Q: A tryptophan in a loop, next to a leucine and close to a helix rich in charged residues, marks this site on a DUF5329 domain-containing protein from Vibrio. The binder is a 69-residue miniprotein.

Target: MKKFIGLLLLVSTMSDASPTSDQEITALLNVLQHSDCQFERSGTWYSGERAAAHLQDKWDYAKDEIDSSETFIRKIATGSWLTGSSYHVKCDQTMTTSAQWLNTQLQQLRTSQQSSPADSLQ

Starting binder: SLEEILRQLREAYEHFRKSMKENLEKFRKDMEEAGVDSKDVAEAIEDFLVEADKIIMLYGLRVENTLAQ

How do they meet?

A: Structures and binding changes here all come from computation, not laboratory measurement. The binder's second helix lies along the target's His54 to Glu65 stretch, and both its first and second helices reach the loop carrying target Trp81 and Leu82.

Q: Give me a call on p.Tyr13His + p.Ile55Phe + p.Leu61Arg in the binder: keep, cut, or indifferent?

A: Cut; predicted binding worsens sharply. No reliable complex emerges. Originally, first-helix Tyr13 hydrogen-bonds to the target's Trp81 backbone, while second-helix Ile55 touches target Tyr61 and Leu61 nestles against target Glu65, Lys75 and Trp81. Arginine near that lysine may be unwelcome, but blame cannot be assigned.

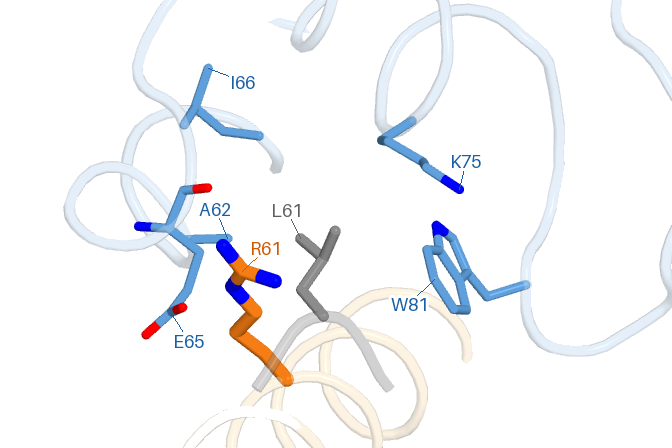
Binder p.Leu61Arg overlaid on the earlier pose near target Lys75 and Trp81, with the old side chain gray, the new orange and target residues blue. The close-ups each come from a single predicted structure, whose polar contacts are dashed; the text counts only contacts that most of the models share.

Q: Predict the consequence of p.Lys21Arg for target engagement.

A: Probably no change. Neither positive side chain makes lasting target contact from this first-helix position, so the starting design remains the current lead.

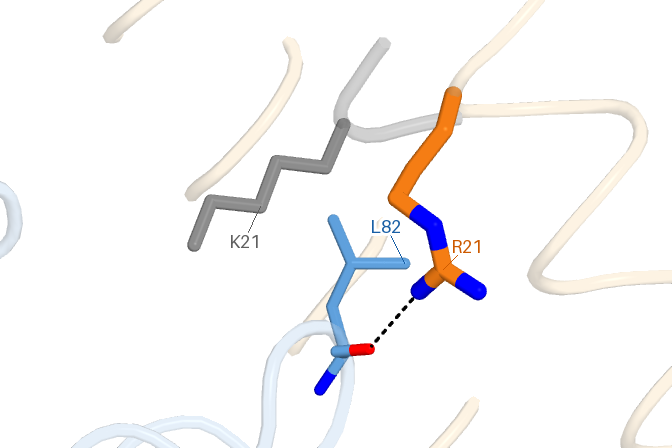
Binder p.Lys21Arg with target Leu82.

Q: Does p.Met57His + p.Leu61Phe + p.Glu64Lys hurt or help binding?

A: It hurts badly in the prediction, leaving the binder's placement uncertain. All originally touch target Trp81 from the second helix; Met57 also meets target Lys58 and Ile76, and Glu64 forms a salt bridge with target Lys75. Reversing that charge while reshaping the hydrophobic surface plausibly spoils the fit.

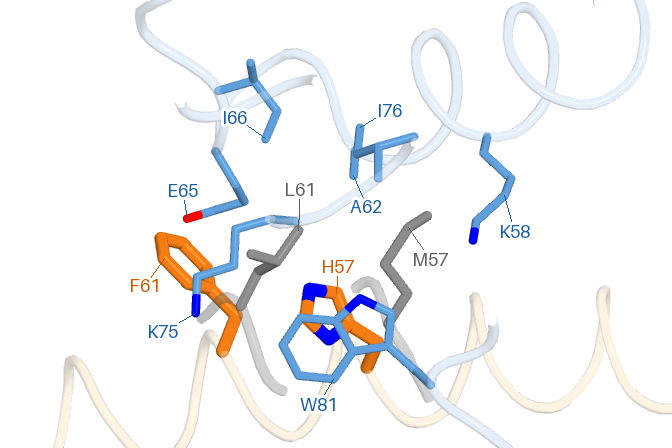
Binder p.Met57His + p.Leu61Phe overlaid on the earlier pose near target Lys75, Ile76 and Trp81.

Q: Keep or cut p.Met20Phe?

A: Indifferent; predicted binding is flat. On the first helix, phenylalanine preserves methionine's contact with target Leu82 and also reaches target Thr83. Extra contact here brings no evident benefit, and methionine stays.

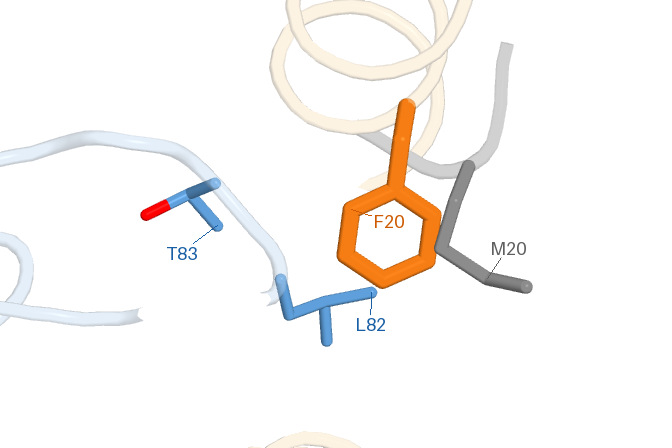
Binder p.Met20Phe with target Leu82 and Thr83.

Q: What does p.Val50Ala do to engagement?

A: Probably little. Shortening this second-helix side chain removes its contact with target His54, suggesting valine contributes little there. The current lead stands.

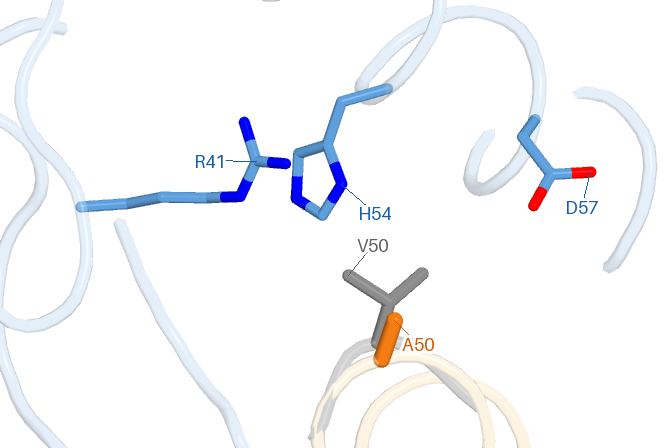
Binder p.Val50Ala near target His54 and Asp57.

Q: Say whether p.Phe16Ile + p.Lys54Leu + p.Leu58Met hurts or helps.

A: It hurts predicted binding. First-helix position 16 loses its faint contact with target Leu82. On the second helix, Leu54 gives up lysine's salt bridge to target Asp57, and Met58 only grazes target Tyr61, where leucine rests against both Tyr61 and Ala62. Any of these losses could contribute.

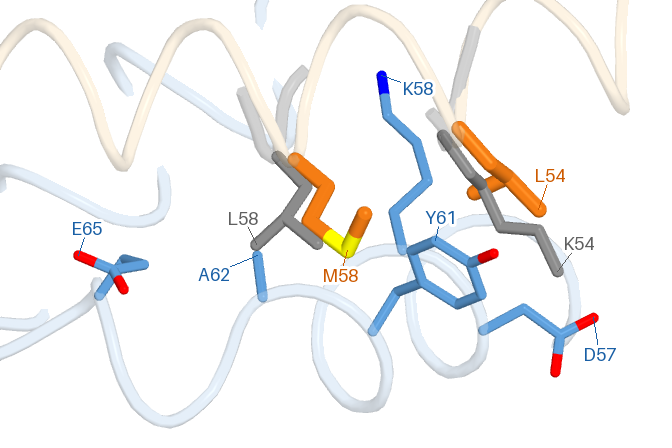
Binder p.Lys54Leu + p.Leu58Met near target Asp57, Tyr61 and Ala62.

Q: Your call on p.Arg17His + p.Val50His + p.Arg62Lys?

A: Keep; predicted binding improves, making this the current lead. Where valine merely touches target His54, binder His50 hydrogen-bonds to both His54 and Asp57. First-helix His17 retains contact with target Leu82, and second-helix Lys62 preserves the salt bridge to target Glu65. Matching a polar patch with histidine is an attractive explanation, though that mutation is not isolated.

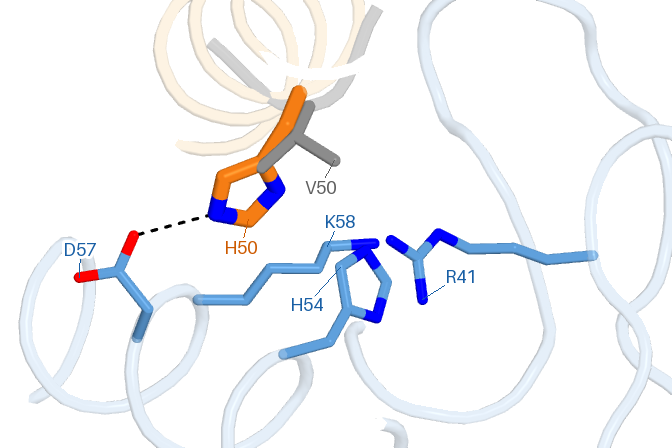
Binder p.Val50His with target His54 and Asp57.

Q: Predict the consequence of p.Asp53Arg + p.Met57Trp + p.Lys62Asn.

A: Probably much weaker engagement, with no dependable docking. In the current lead, second-helix Asp53 pairs with target Lys58 and hydrogen-bonds to the target's Trp81 and Leu82 backbone. Arginine would put like charges together, tryptophan may crowd methionine's niche, and asparagine cannot form a salt bridge with target Glu65.

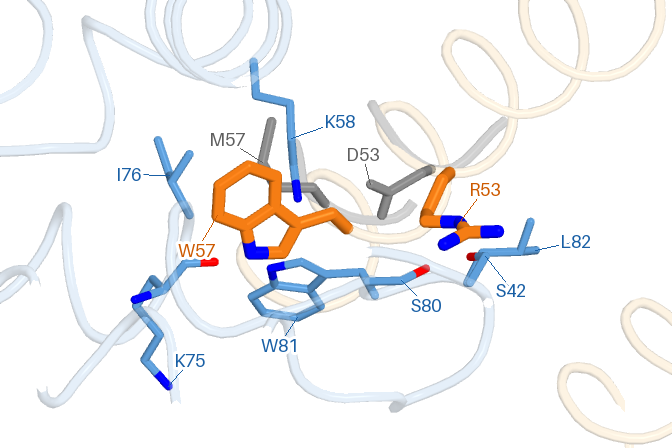
Binder p.Asp53Arg + p.Met57Trp overlaid on the earlier pose near target Lys58, Ile76 and Trp81.

Q: Does p.Tyr13Thr + p.Asp53Asn + p.Lys54Arg hurt or help?

A: It hurts predicted binding greatly. Binder Asn53 keeps the backbone hydrogen bonds but loses the salt bridge to target Lys58, hinting that charge matters beyond shape. However, Thr13 also drops tyrosine's contact with target Leu82, and Arg54, though still paired with target Asp57, no longer leans on target Lys58.

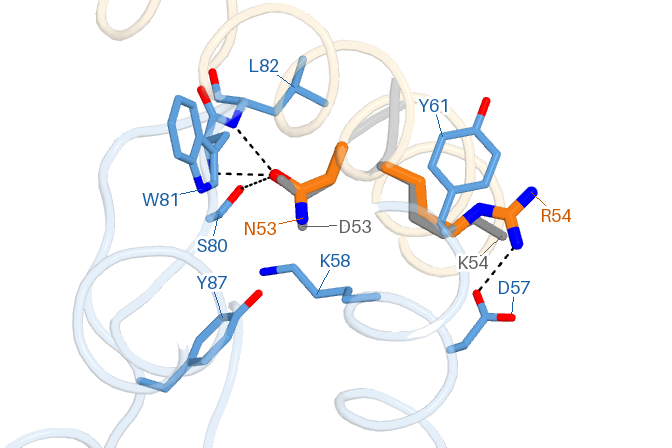
Binder p.Asp53Asn + p.Lys54Arg near target Asp57, Lys58 and Trp81.

Q: Keep, cut, or indifferent on p.Leu49Ala?

A: Keep; predicted binding improves, and this becomes the current lead. Trimming this second-helix leucine nearly removes its contact with target Leu82. Meanwhile, binder His17 gains hydrogen bonds to the target's Trp81 and Leu82 backbone, and binder Lys21 reaches Leu82. The freed space may let the loop settle against the first helix.

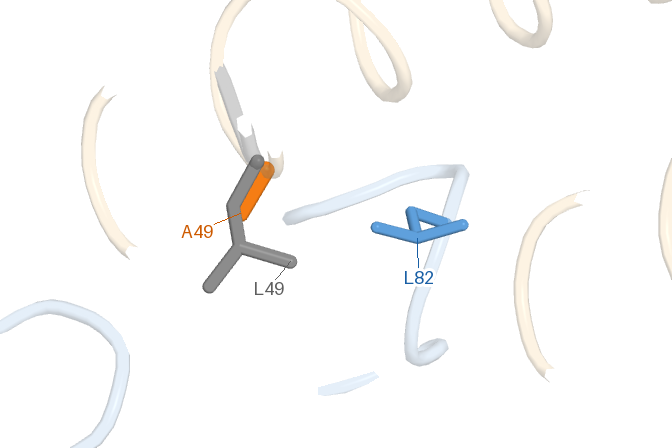
Binder p.Leu49Ala with target Leu82.

Q: What follows for engagement from p.Ala49Tyr + p.Asp53Val?

A: Probably a steep drop; the binder finds no convincing position. Tyrosine puts bulk back beside target Leu82, while valine can supply neither aspartate's salt bridge to target Lys58 nor its side-chain hydrogen bonds to the loop. Either could be responsible.

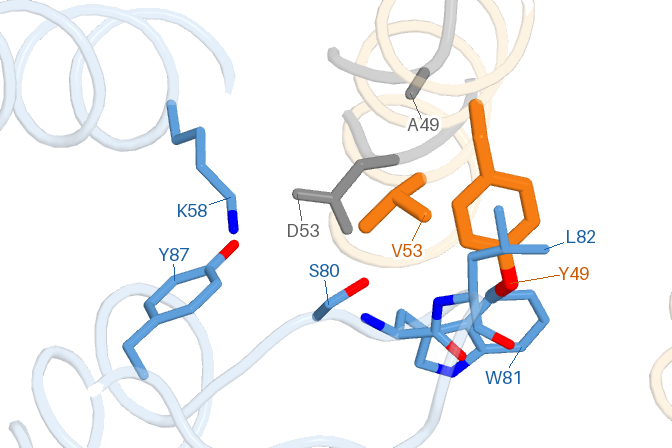
Binder p.Ala49Tyr + p.Asp53Val near target Lys58, Trp81 and Leu82.

Q: Say whether p.Glu46Leu + p.Lys54Met + p.Asn65Tyr hurts or helps.

A: It hurts severely in the prediction. Along the second helix, Leu46 loses the salt bridge to target Arg41, Met54 keeps lysine's neighbours without its bridge to target Asp57, and Tyr65 only brushes target Glu65, which asparagine hydrogen-bonds. Greasier side chains apparently cannot replace these polar links all at once.

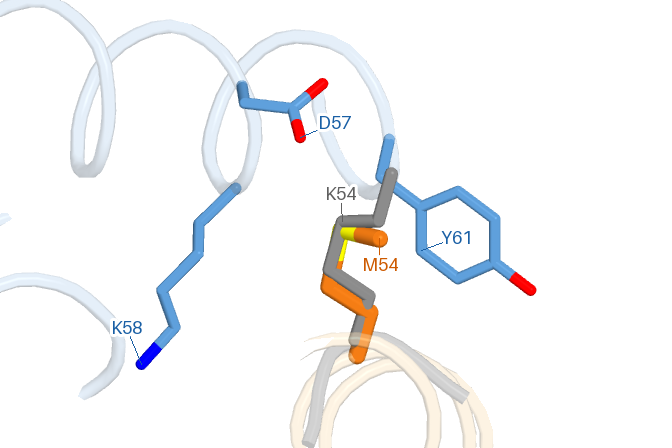
Binder p.Lys54Met with target Asp57, Lys58 and Tyr61.

Q: Give me a call on p.Lys54Glu + p.Gly60Trp.

A: Cut; predicted binding falls sharply. Binder Glu54 turns attraction to target Asp57 into likely repulsion. Second-helix Trp60 presses against target Trp81, which glycine scarcely reaches, but binder His17 and Lys21 lose touch with target Leu82. The charge, the bulk or both may unsettle the interface.

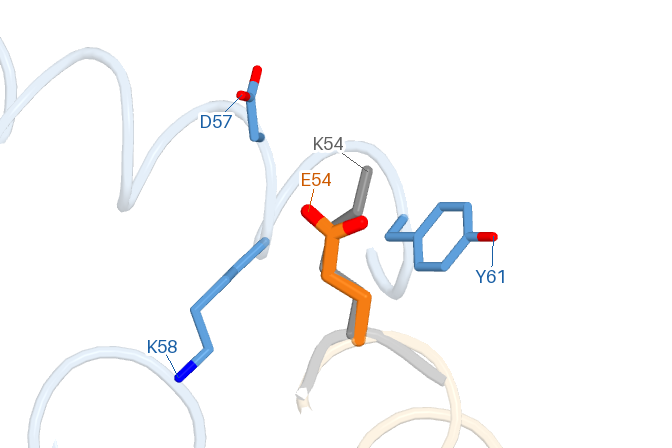
Binder p.Lys54Glu with target Asp57, Lys58 and Tyr61.

Q: Predict the consequence of p.Leu6Glu + p.Lys21Arg.

A: Probably stronger engagement, so both enter the current lead. Binder Arg21 hydrogen-bonds to the backbone of target Leu82, a residue lysine simply touches, although binder Asp53 loses its own bond there. First-helix position 6 has no lasting target contact either way. Since p.Lys21Arg alone is neutral in the starting design, it may depend on the intervening mutations, or Glu6 may act indirectly.

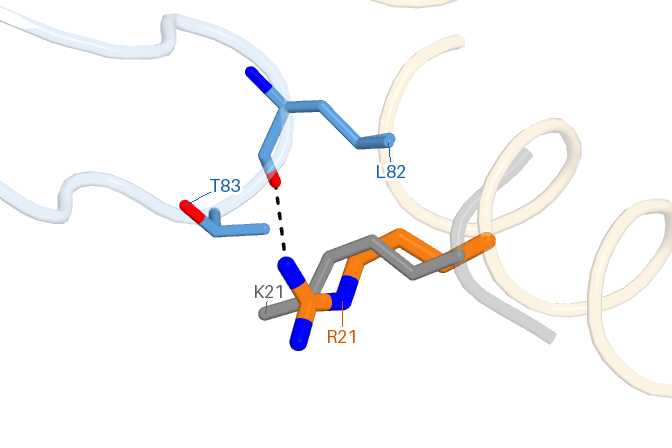
Binder p.Lys21Arg with target Leu82 and Thr83.

Q: Does p.Met20Ala + p.Lys54Leu + p.Ile56Val hurt or help?

A: Neither, by prediction, so the current lead stays. Binder Ala20, like methionine, only skims target Leu82; second-helix Val56 keeps target Trp81 but loses Leu82. Binder Leu54 again forfeits the bridge to target Asp57, while binder Met57 gains contact with target Tyr61. That bridge thus looks dispensable here, so its loss alone need not explain the earlier declines.

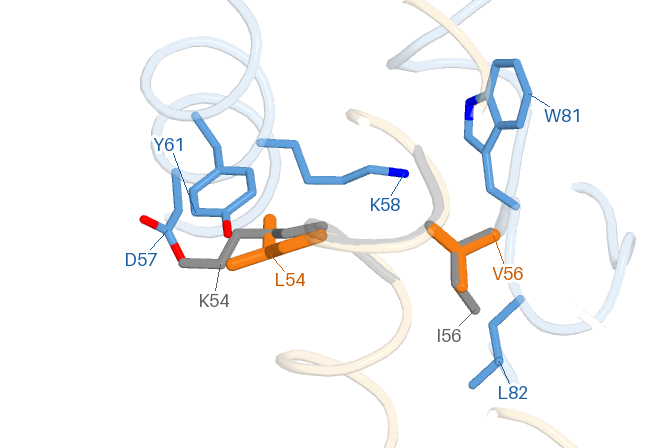
Binder p.Lys54Leu + p.Ile56Val near target Asp57, Tyr61 and Trp81.

Q: Keep or cut p.Tyr13Glu + p.Asp53Gly + p.Met57Ala?

A: Cut; predicted binding worsens greatly. Binder Glu13 loses tyrosine's contact with target Trp81, Gly53 abandons the salt bridge and loop hydrogen bonding, and Ala57 still touches Trp81 but no longer reaches target Lys58 or Ile76. Together they seem to hollow out the interface's centre.

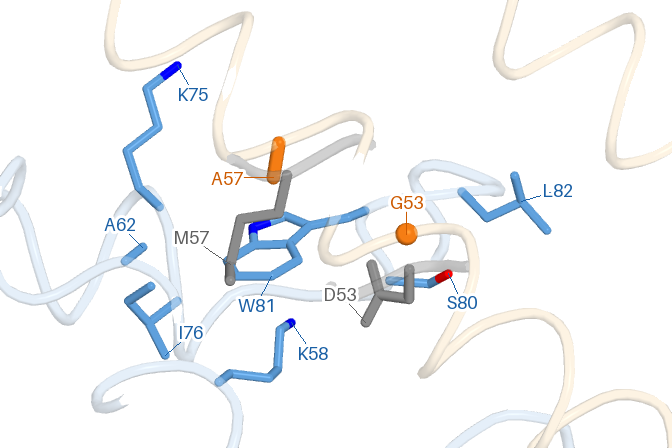
Binder p.Asp53Gly + p.Met57Ala near target Lys58, Ile76 and Trp81.

Q: Which design comes out best?

A: The one carrying p.Leu6Glu + p.Arg17His + p.Lys21Arg + p.Leu49Ala + p.Val50His + p.Arg62Lys. Its modelled interface is confident, and its predicted binding is far better than the starting design's.

Final binder: SLEEIERQLREAYEHFHKSMRENLEKFRKDMEEAGVDSKDVAEAIEDFAHEADKIIMLYGLKVENTLAQ

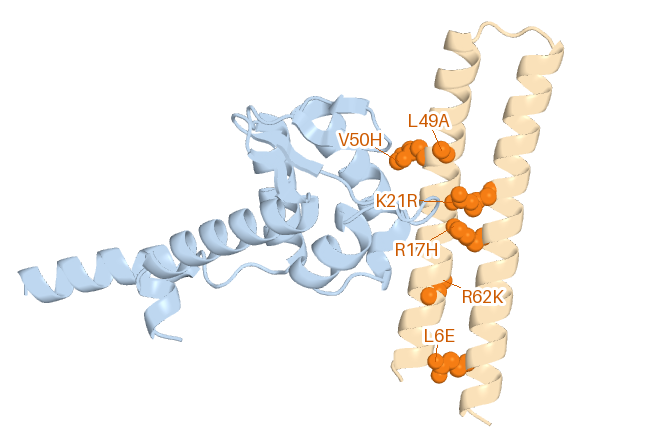
The final complex, target pale blue and binder pale orange, with side chains that differ from the start as orange spheres.

Q: What does this target want from a binder?

A: The predictions favor a hydrophobic cradle for target Trp81, built from binder Tyr13, Ile56, Met57 and Leu61, beside an Asp53 that engages target Lys58 and the loop backbone. Near target Leu82, they favor a small residue at binder position 49 and hydrogen-bond donors at 17 and 21. Binder His50 suits target His54 and Asp57, while Ile55 and Leu58 cover target Tyr61.

Complementary charges complete the favored arrangement: binder Glu46 with target Arg41, Lys62 with target Glu65, and Glu64 with target Lys75. Binder position 54 accepts lysine or, in one setting, leucine, and position 20 tolerates varied sizes.

The predictions argue against replacing binder Asp53, Met57 or Leu61, putting an acid at 54, or restoring bulk at 49. Apart from the benefit of trimming position 49, those warnings rest on combined mutations, so each residue's share remains uncertain.